Nanobody substitutions against a Roseovarius DUF6916 protein

The surface our binder covers on the DUF6916 domain-containing protein from Roseovarius is made mostly of beta strands, with a few loop residues alongside. It offers exposed backbone and a mixture of polar, acidic and aromatic side chains. Every structure and binding effect discussed here is predicted by computation, and none is measured in a laboratory.

The target's sequence is: MKLTAALFEPHVGEDIIVHLDDGTPFPLKLENVNRATGPTAQGPDTDAADCTVFSLGLAGPPQPVIKALTYPMTLPGHDPIHLFISPHAQDDDATYYNIAVT

We start from this nanobody of 126 residues: QVQLQESGGGLVQAGGSLRLSCAASGSKFRIADMGWYRQAPGKEREFVAGITFDGDTEYADSVKGRFTISRDNAKNTVYLQMNSLKPEDTAVYYCAVPGFTTRGNPFDDPDNIEYWGQGTQVTVSS

The two are predicted to dock like this:
């Protein structure tokens, strides 16, 4: 399945389940979808449906911090997908993660 | 909002050393991806060194073996130890925090930087 920003945008505010190596479900809240900005894309300006270069910002508990790896992930209503996720920042309330989709 | 303050710049003779510091304030972040960029007069900002949340480091080829980035998470401060300085290292050095990135390396695109410091001048005389 080709992943698009539009697939994720309706799920902002919802959990994506990261399936850890031991099978533990690890919910992360999808906080934002960031479409790539760059040189002008050519073609019809229906970029919401066609954007395949984007990032996801996710938040989880401050601890534990999950290691930067590719994990199976479940988006509600979809079969699992495999995405590379990395911790990006941490405060007292949360650890924040980045998923780059290219 | 996050404010980044660089310090430790100055004038040094070629072959000398300086240590730059970047302290973040106004930020609730205790740990974040952070990096250093530099800009010489008439040139574009270029990547110098970065340290990720996990502590992985990356360096521009021009500074490998001479510069070392490190972080003190308790102080939310990043350091750049600059050894064997050359006149070519003369520039304003900026601390930076990248935003979310569509690339595997958060430092690859200076347009992806969410917060910039005000800069500190490093001048290396021959």
């Amino acid at each position: 399945m080709k992943l698009t920003a539009a697939l994720f945008e309706p799920h902002v505010g919802e959990d994506i389940i990261v399936h850890l190596d031991d099978g533990t479900p690890f919910p992360l809240k999808l906080e934002n979808v960031n479409r790539a900005t760059g040189p002008t894309a050519q073609g019809p300006d229906t970029d919401a449906a066609d954007c395949t270069v984007f990032s996801l910002g996710l938040a989880g508990p401050p601890q534990p911090v999950i290691k930067a790896l590719t994990y199976p992930m479940t988006l509600p209503g979809h079969d699992p997908i495999h995405l590379f996720i990395s911790p990006h920042a941490q405060d007292d309330d949360a650890t924040y993660y980045n998923i780059a989709v290219t | 909002q996050v404010q980044l303050q660089e310090s430790g710049g100055g004038l040094v003779q070629a072959g000398g050393s300086l240590r730059l510091s970047c302290a973040a304030s106004g930020s609730k972040f205790r740990i974040a991806d952070m990096g250093w960029y530099r800009q010489a007069p008439g040139k574009e900002r270029e990547f110098v060194a970065g340290i990720t949340f996990d502590g992985d480091t990356e360096y521009a080829d021009s500074v490998k073996g001479r510069f070392t980035i490190s972080r003190d998470n308790a102080k939310n401060t990043v350091y750049l130890q600059m050894n064997s300085l050359k006149p070519e290292d003369t520039a304003v050095y900026y601390c930076a925090v990248p935003g979310f990135t569509t690339r595997g390396n958060p430092f690859d695109d200076p347009d992806n930087i969410e917060y910039w410091g005000q800069g500190t001048q490093v001048t290396v005389s021959s």

Numbering runs sequentially along each chain and follows no antibody scheme. All three of the nanobody's binding loops, CDR1, CDR2 and CDR3, reach the target. Every substitution is in the binder, and each variant is built from and compared with the incumbent, the best design so far.

1. True or false: with leucine in place of Ile31, the variant is predicted to bind less tightly than the starting design. True, it is, so the start remains the incumbent. Ile31, in CDR1, makes a backbone-to-backbone hydrogen bond with the target's Gln90, while the variant cannot be placed reliably on the target. Isoleucine branches close to the backbone and favors an extended chain, which may help align that bond.

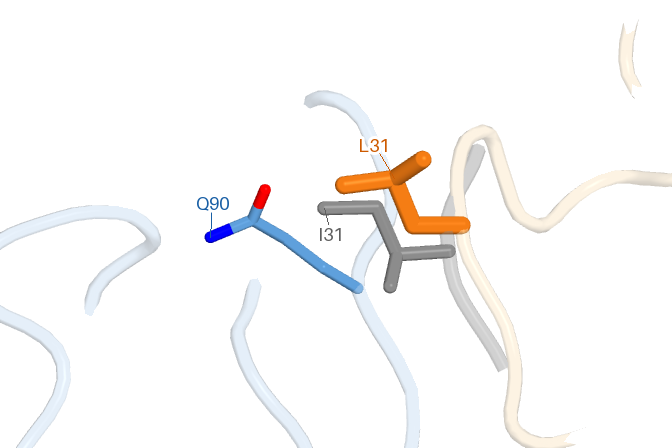
Leucine in place of Ile31 is shown beside target Gln90, with the old side chain gray, the new one orange and the target blue. These views use one predicted model apiece and draw its polar contacts as dashes; a bond that most other predictions lack is treated as absent in the text.

2. Suppose we claim that proline in place of Asp33, with aspartate in place of Glu114, leaves predicted binding about equal. True or false? False; the variant is predicted to bind better, and both substitutions carry forward. In CDR1, Pro33 still rests against the target's His88 but gives up aspartate's hydrogen bonds to it. Binder Phe100 and Thr102 gain contact with target Tyr97 and Ser55, respectively, while binder Ala32 eases off target Ala89. Position 114, in CDR3, has no lasting contact either way. Proline may usefully stiffen its loop, but the two effects cannot be separated.

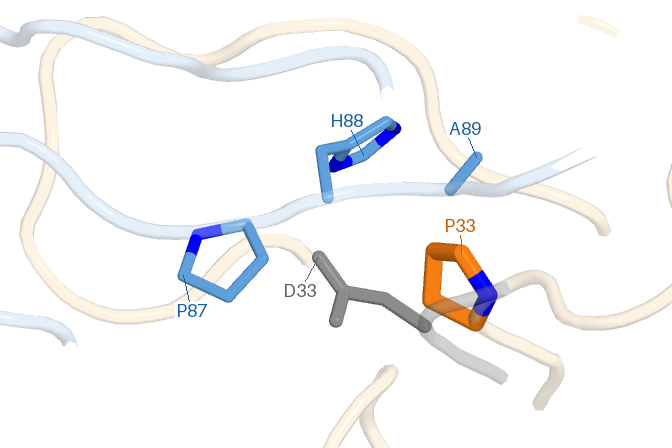
Proline in place of Asp33 is shown with target Pro87, His88 and Ala89.

3. Can serine in place of Thr101, serine in place of Arg103 and valine in place of Pro110 be regarded as beneficial together? Yes, predicted binding improves, and this CDR3 variant becomes the incumbent. Ser101 keeps the backbone hydrogen bond to target Asn98, position 103 still only grazes target Ala100, and position 110 has no settled contact. Binder Ile31 and Thr102 lose packing against target Gln90 and Val53, respectively. These contacts do not explain the gain.

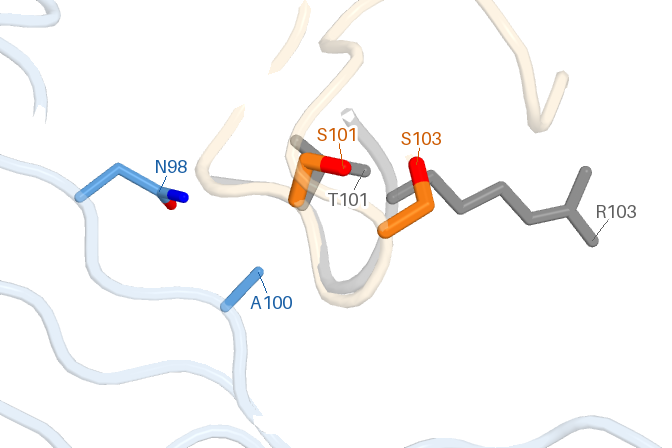
Serines in place of Thr101 and Arg103 appear with target Asn98 and Ala100.

4. True or false: threonine in place of Lys28, with aspartate in place of Asn105, weakens predicted binding. True, and greatly, so the incumbent stays. Lys28, in CDR1, lies against the target's Asp91, forms a salt bridge with it and hydrogen-bonds to target Tyr96. Asn105, in CDR3, has no regular partner. The variant finds no convincing position, plausibly because threonine is short and uncharged, though this pair alone cannot settle the cause.

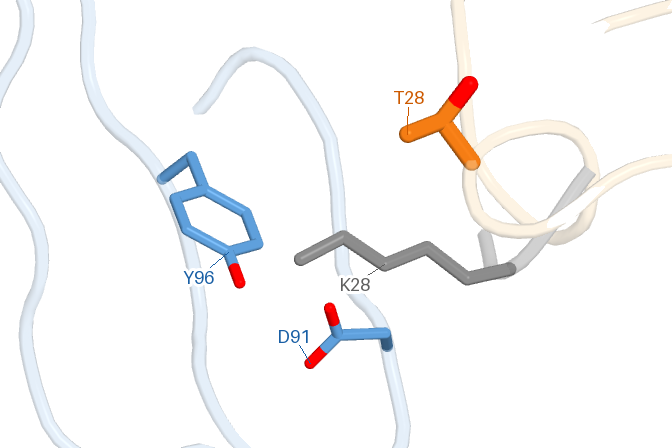
Threonine in place of Lys28 is laid onto the earlier pose beside target Asp91 and Tyr96.

5. Is it true that histidine in place of Lys28, tyrosine in place of Phe53 and serine in place of Thr102 leave binding about equal? No; predicted binding is far worse, with no dependable pose. Histidine is shorter than lysine and usually neutral, a poorer partner for target Asp91. Phe53, in CDR2, lies across target Val65 and Pro87 through Gln90, while Thr102, in CDR3, meets target Ala36, Phe54 and Ser55. All three loops change, so the blame stays unassigned.

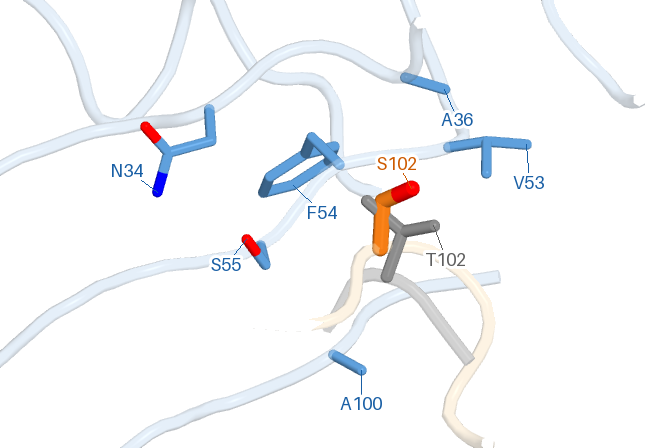
Serine in place of Thr102 appears among target residues including Ala36, Val53, Phe54 and Ser55.

6. Can threonine in place of Lys28 be considered beneficial on its own? No, it is predicted to be highly detrimental. The variant again lacks a trustworthy pose, and now this substitution alone suffices. We can infer that lysine's reach and positive charge matter beside the target's Asp91 and Tyr96.

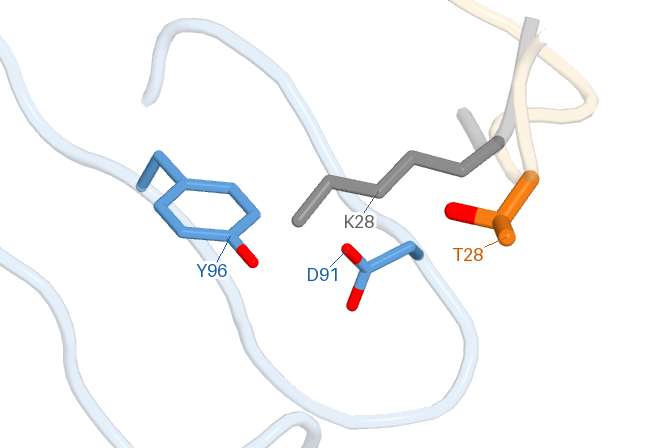
Threonine in place of Lys28 is overlaid on the earlier pose with target Asp91 and Tyr96.

7. True or false: tyrosine in place of Phe29, with aspartate in place of Phe53, loosens predicted binding. True, by a wide margin, and no clear binding arrangement emerges. Phe29, in CDR1, sits against target Ala89 and Tyr96, and Phe53 covers the patch around target Val65 and Pro87. Burying a charge where a ring lay is probably costly, although the new hydroxyl at position 29 could also interfere.

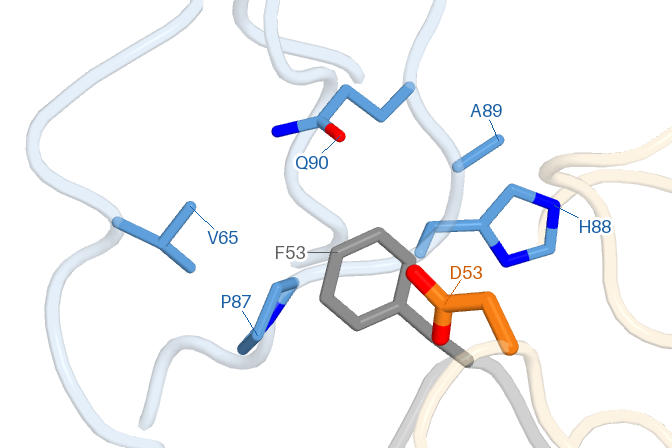
Aspartate in place of Phe53 is laid onto the earlier pose with target Val65 and Pro87 through Gln90.

8. Suppose asparagine in place of Ile31, with leucine in place of Ser103, is said to leave binding about equal. True or false? False; the variant is predicted to bind far worse. Yet Asn31 keeps the backbone bond to target Gln90, and Leu103 brushes target Ala100 just as serine does. The contacts offer no explanation, though losing isoleucine's branched shape may again play a part.

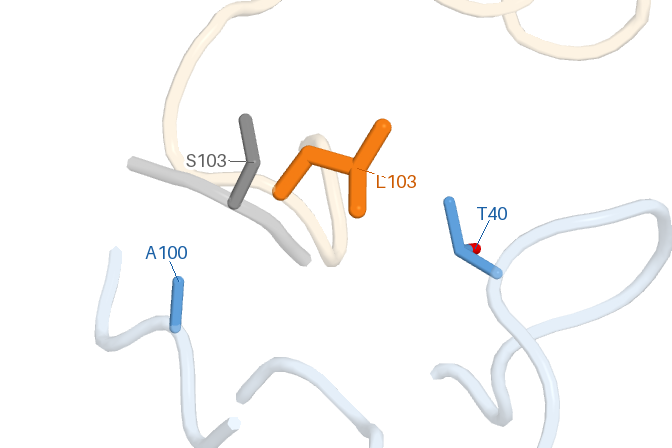
Leucine in place of Ser103 is shown with target Thr40 and Ala100.

9. Do isoleucine in place of Arg30, leucine in place of Phe53 and tryptophan in place of Phe100 help engage the target? No, they sharply reduce predicted binding and leave the pose uncertain. Arg30, in CDR1, hydrogen-bonds to target Gln90 and forms a salt bridge with target Asp92. Phe100, in CDR3, nestles among target Asn32, Gly57, His88, Tyr97 and Asn98. The lost charge, the lost ring at 53 or the bulkier ring at 100 could each be responsible.

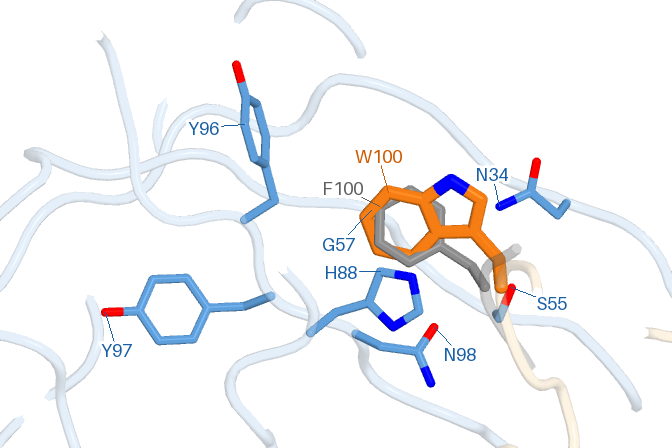
Tryptophan in place of Phe100 appears among target residues including Gly57, His88, Tyr97 and Asn98.

10. True or false: with tryptophan in place of Arg30 and aspartate in place of Phe100, the variant is expected to bind less tightly. True, far less, and it has no credible placement. Tryptophan cannot reproduce the salt bridge to target Asp92, and aspartate offers no broad face to target Gly57 and His88. Either loss might account for the result.

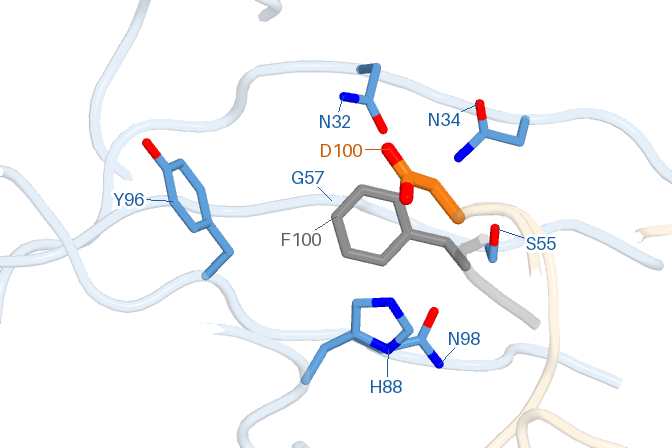
Aspartate in place of Phe100 is laid onto the earlier pose near target Asn32, Gly57, His88 and Asn98.

11. Is it true that leucine in place of Ala32 leaves binding about equal to the incumbent's? No; predicted binding is far worse. This CDR1 alanine only skims target His88 and Ala89, whereas leucine presses on target Pro87 through Gln90 and adds a backbone bond to His88. The binder shifts, and although its Phe29 and Phe53 gain contacts, its Lys28 loses hold of target Asp91 and Tyr96. The extra bulk seems to displace interactions worth more than those it adds.

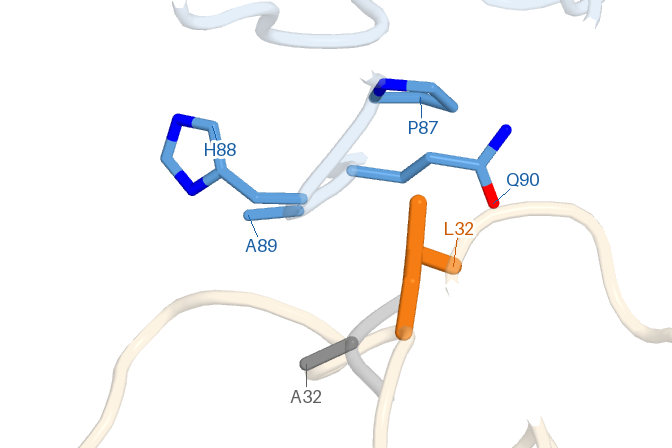
Leucine in place of Ala32 appears with target Pro87 through Gln90, the old binder laid onto the new pose.

12. Can glycine in place of Ala32, with glycine in place of Phe100, be regarded as beneficial? No, the pair is computed to be very detrimental, and the pose is unresolved. The variant removes a methyl group near target Ala89 and an entire ring beside target His88 and Asn98. Lost packing and floppier loops are both plausible causes.

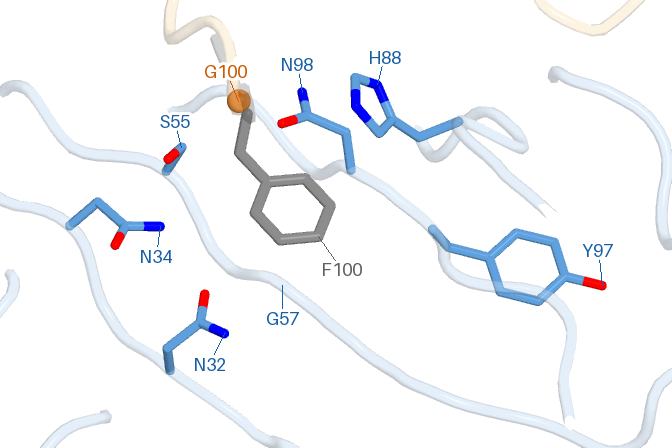
Glycine in place of Phe100 is overlaid on the earlier pose near target Asn32, Gly57, His88 and Asn98.

13. True or false: leucine in place of Pro33, with valine in place of Ser103, weakens modelled binding. True, severely, and the variant cannot be positioned with confidence. In the incumbent, Pro33 leans on target His88 and Ser103 hardly reaches target Ala100. Leucine is larger and more flexible than proline and may disturb CDR1, but valine could contribute too.

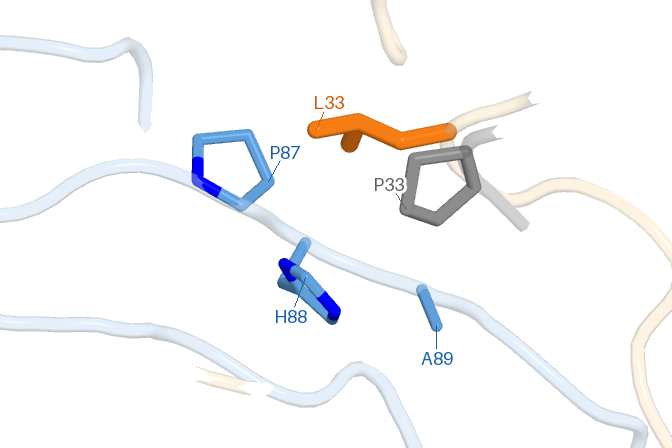
Leucine in place of Pro33 is shown with target Pro87, His88 and Ala89.

14. Suppose we claim that glycine in place of Phe100, by itself, leaves binding about equal. True or false? False; predicted binding is worse. The ring's broad packing dwindles to faint contact with target His88 and Asn98, suggesting that this site needs filling. Binder Lys28 also loses its packing on target Asp91 and its bond to target Tyr96, while binder Arg30 settles against Asp91. The drop is smaller than in variant 12, hinting that glycine at binder position 32 adds harm there.

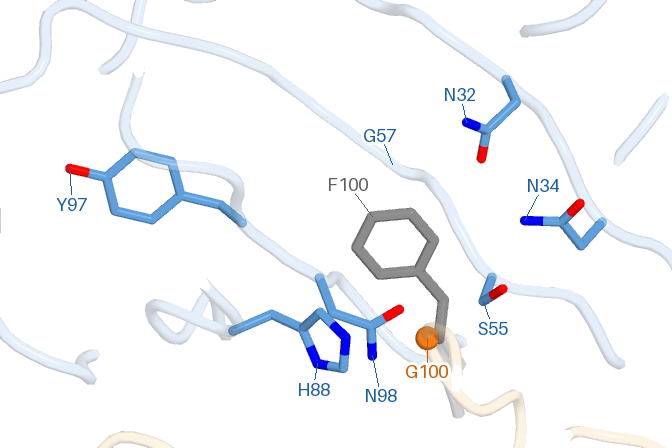
Glycine in place of Phe100 appears near target Asn32, Gly57, His88, Tyr97 and Asn98.

15. Can tyrosine in place of Phe100 be regarded as beneficial for engaging the target? Yes, it improves predicted binding, and the variant becomes the incumbent. Tyr100 meets the same target residues as phenylalanine: Asn32, Gly57, His88, Tyr97 and Asn98. Its hydroxyl may suit these rather polar surroundings while the ring preserves the fit, but no new hydrogen bond appears to confirm that reading.

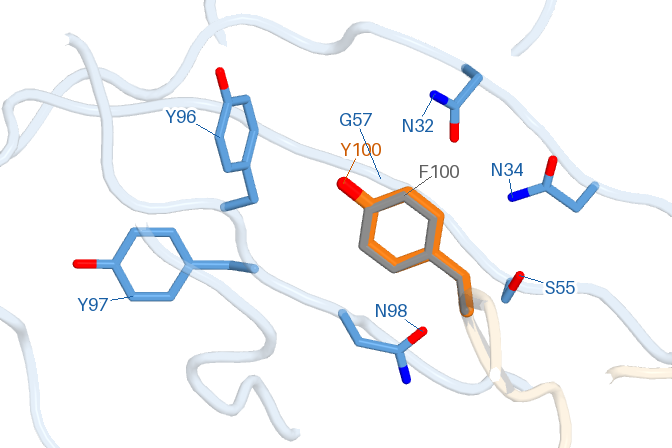
Tyrosine in place of Phe100 appears near target Asn32, Gly57, Tyr97 and Asn98.

16. True or false: on this incumbent, leucine in place of Ile31 lowers predicted affinity. True, so isoleucine stays. Leucine retains the backbone bond to target Gln90 and even adds packing against it, so the contacts do not account for the loss. With the same outcome on two backgrounds, an effect of side-chain branching on the loop's shape is a reasonable inference.

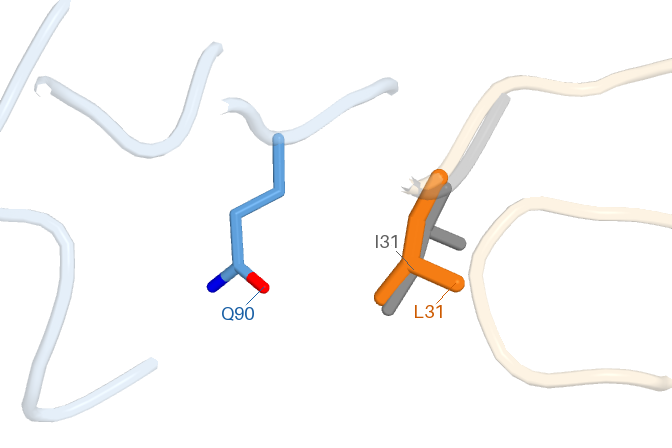
Leucine in place of Ile31 is shown next to target Gln90.

17. Is it true that threonine in place of Pro33, leucine in place of Gly99 and arginine in place of Tyr100 leave binding about equal? No; predicted binding is far worse. Thr33 trades packing on target His88 for a backbone bond, and Leu99, in CDR3, presses on that histidine where glycine scarcely reaches. Arg100 abandons the ring's contacts for hydrogen bonds to target Asn34 and Ser55, and binder Thr102 gains contact with Ser55. These gains may fail to repay the lost ring and proline, though no single cause is isolated.

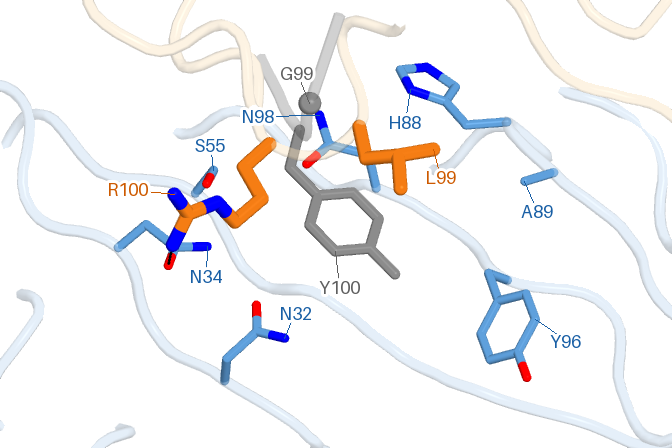
Arginine in place of Tyr100 and leucine in place of Gly99 appear near target Asn34, Ser55, His88 and Asn98.

18. Is alanine in place of Pro33, with glutamate in place of Ser103, beneficial? No, it is predicted to be strongly detrimental, and the incumbent stands. Ala33 exchanges packing on target His88 for a backbone bond, Glu103 merely grazes target Ala100 as before, and binder Thr102 picks up target Ser55. Binder Phe29, however, comes off target Tyr96. Proline's rigidity may be worth more than the bond, but the added charge could also be at fault.

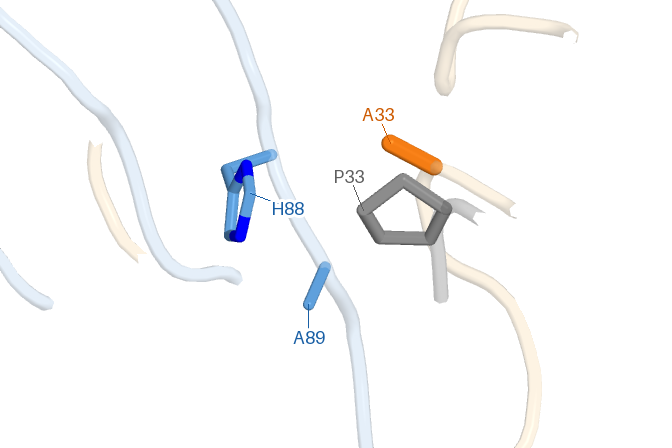
Alanine in place of Pro33 is shown with target His88 and Ala89.

The best design overall is variant 15, which differs from the start by Pro33, Tyr100, Ser101, Ser103, Val110 and Asp114. It is predicted to bind far better than the starting nanobody, with moderate confidence in the modelled interface.

Its sequence is: QVQLQESGGGLVQAGGSLRLSCAASGSKFRIAPMGWYRQAPGKEREFVAGITFDGDTEYADSVKGRFTISRDNAKNTVYLQMNSLKPEDTAVYYCAVPGYSTSGNPFDDVDNIDYWGQGTQVTVSS

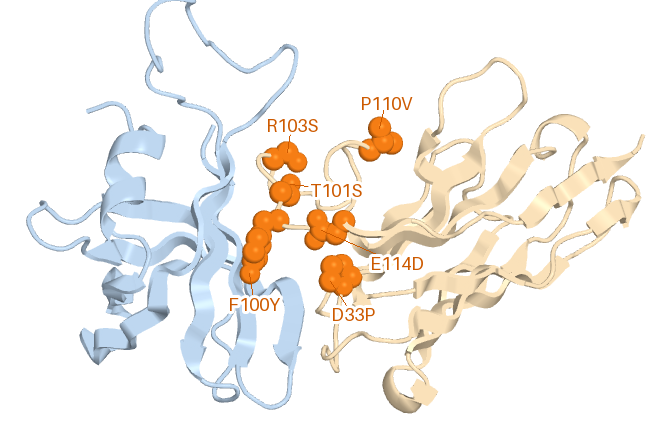
The whole final complex shows the target in pale blue and the binder in pale orange, with side chains that differ from the start as orange spheres.

So what does this target want from a binder? In CDR1, the predictions favor long, positive side chains at 28 and 30 facing target Asp91 and Asp92, with the firmer evidence for Lys28. They favor Ile31 where the backbone pairs with target Gln90, a small alanine at 32 and, tentatively, Pro33 against target His88. The best design also keeps Phe29 on target Ala89 and Tyr96, and Phe53 over target Val65 and Pro87 through Gln90, though neither is changed alone.

In CDR3, the predictions favor an aromatic ring at 100 beside target Gly57, His88 and Asn98, with tyrosine ahead of phenylalanine. Next to it, Ser101 makes a backbone hydrogen bond to target Asn98, and Thr102 rests on target Ala36 and Phe54. The predictions argue against a short, neutral residue at binder position 28, leucine at 31, bulk at 32 and removal of the ring at 100, even when a substitution brings new contacts of its own.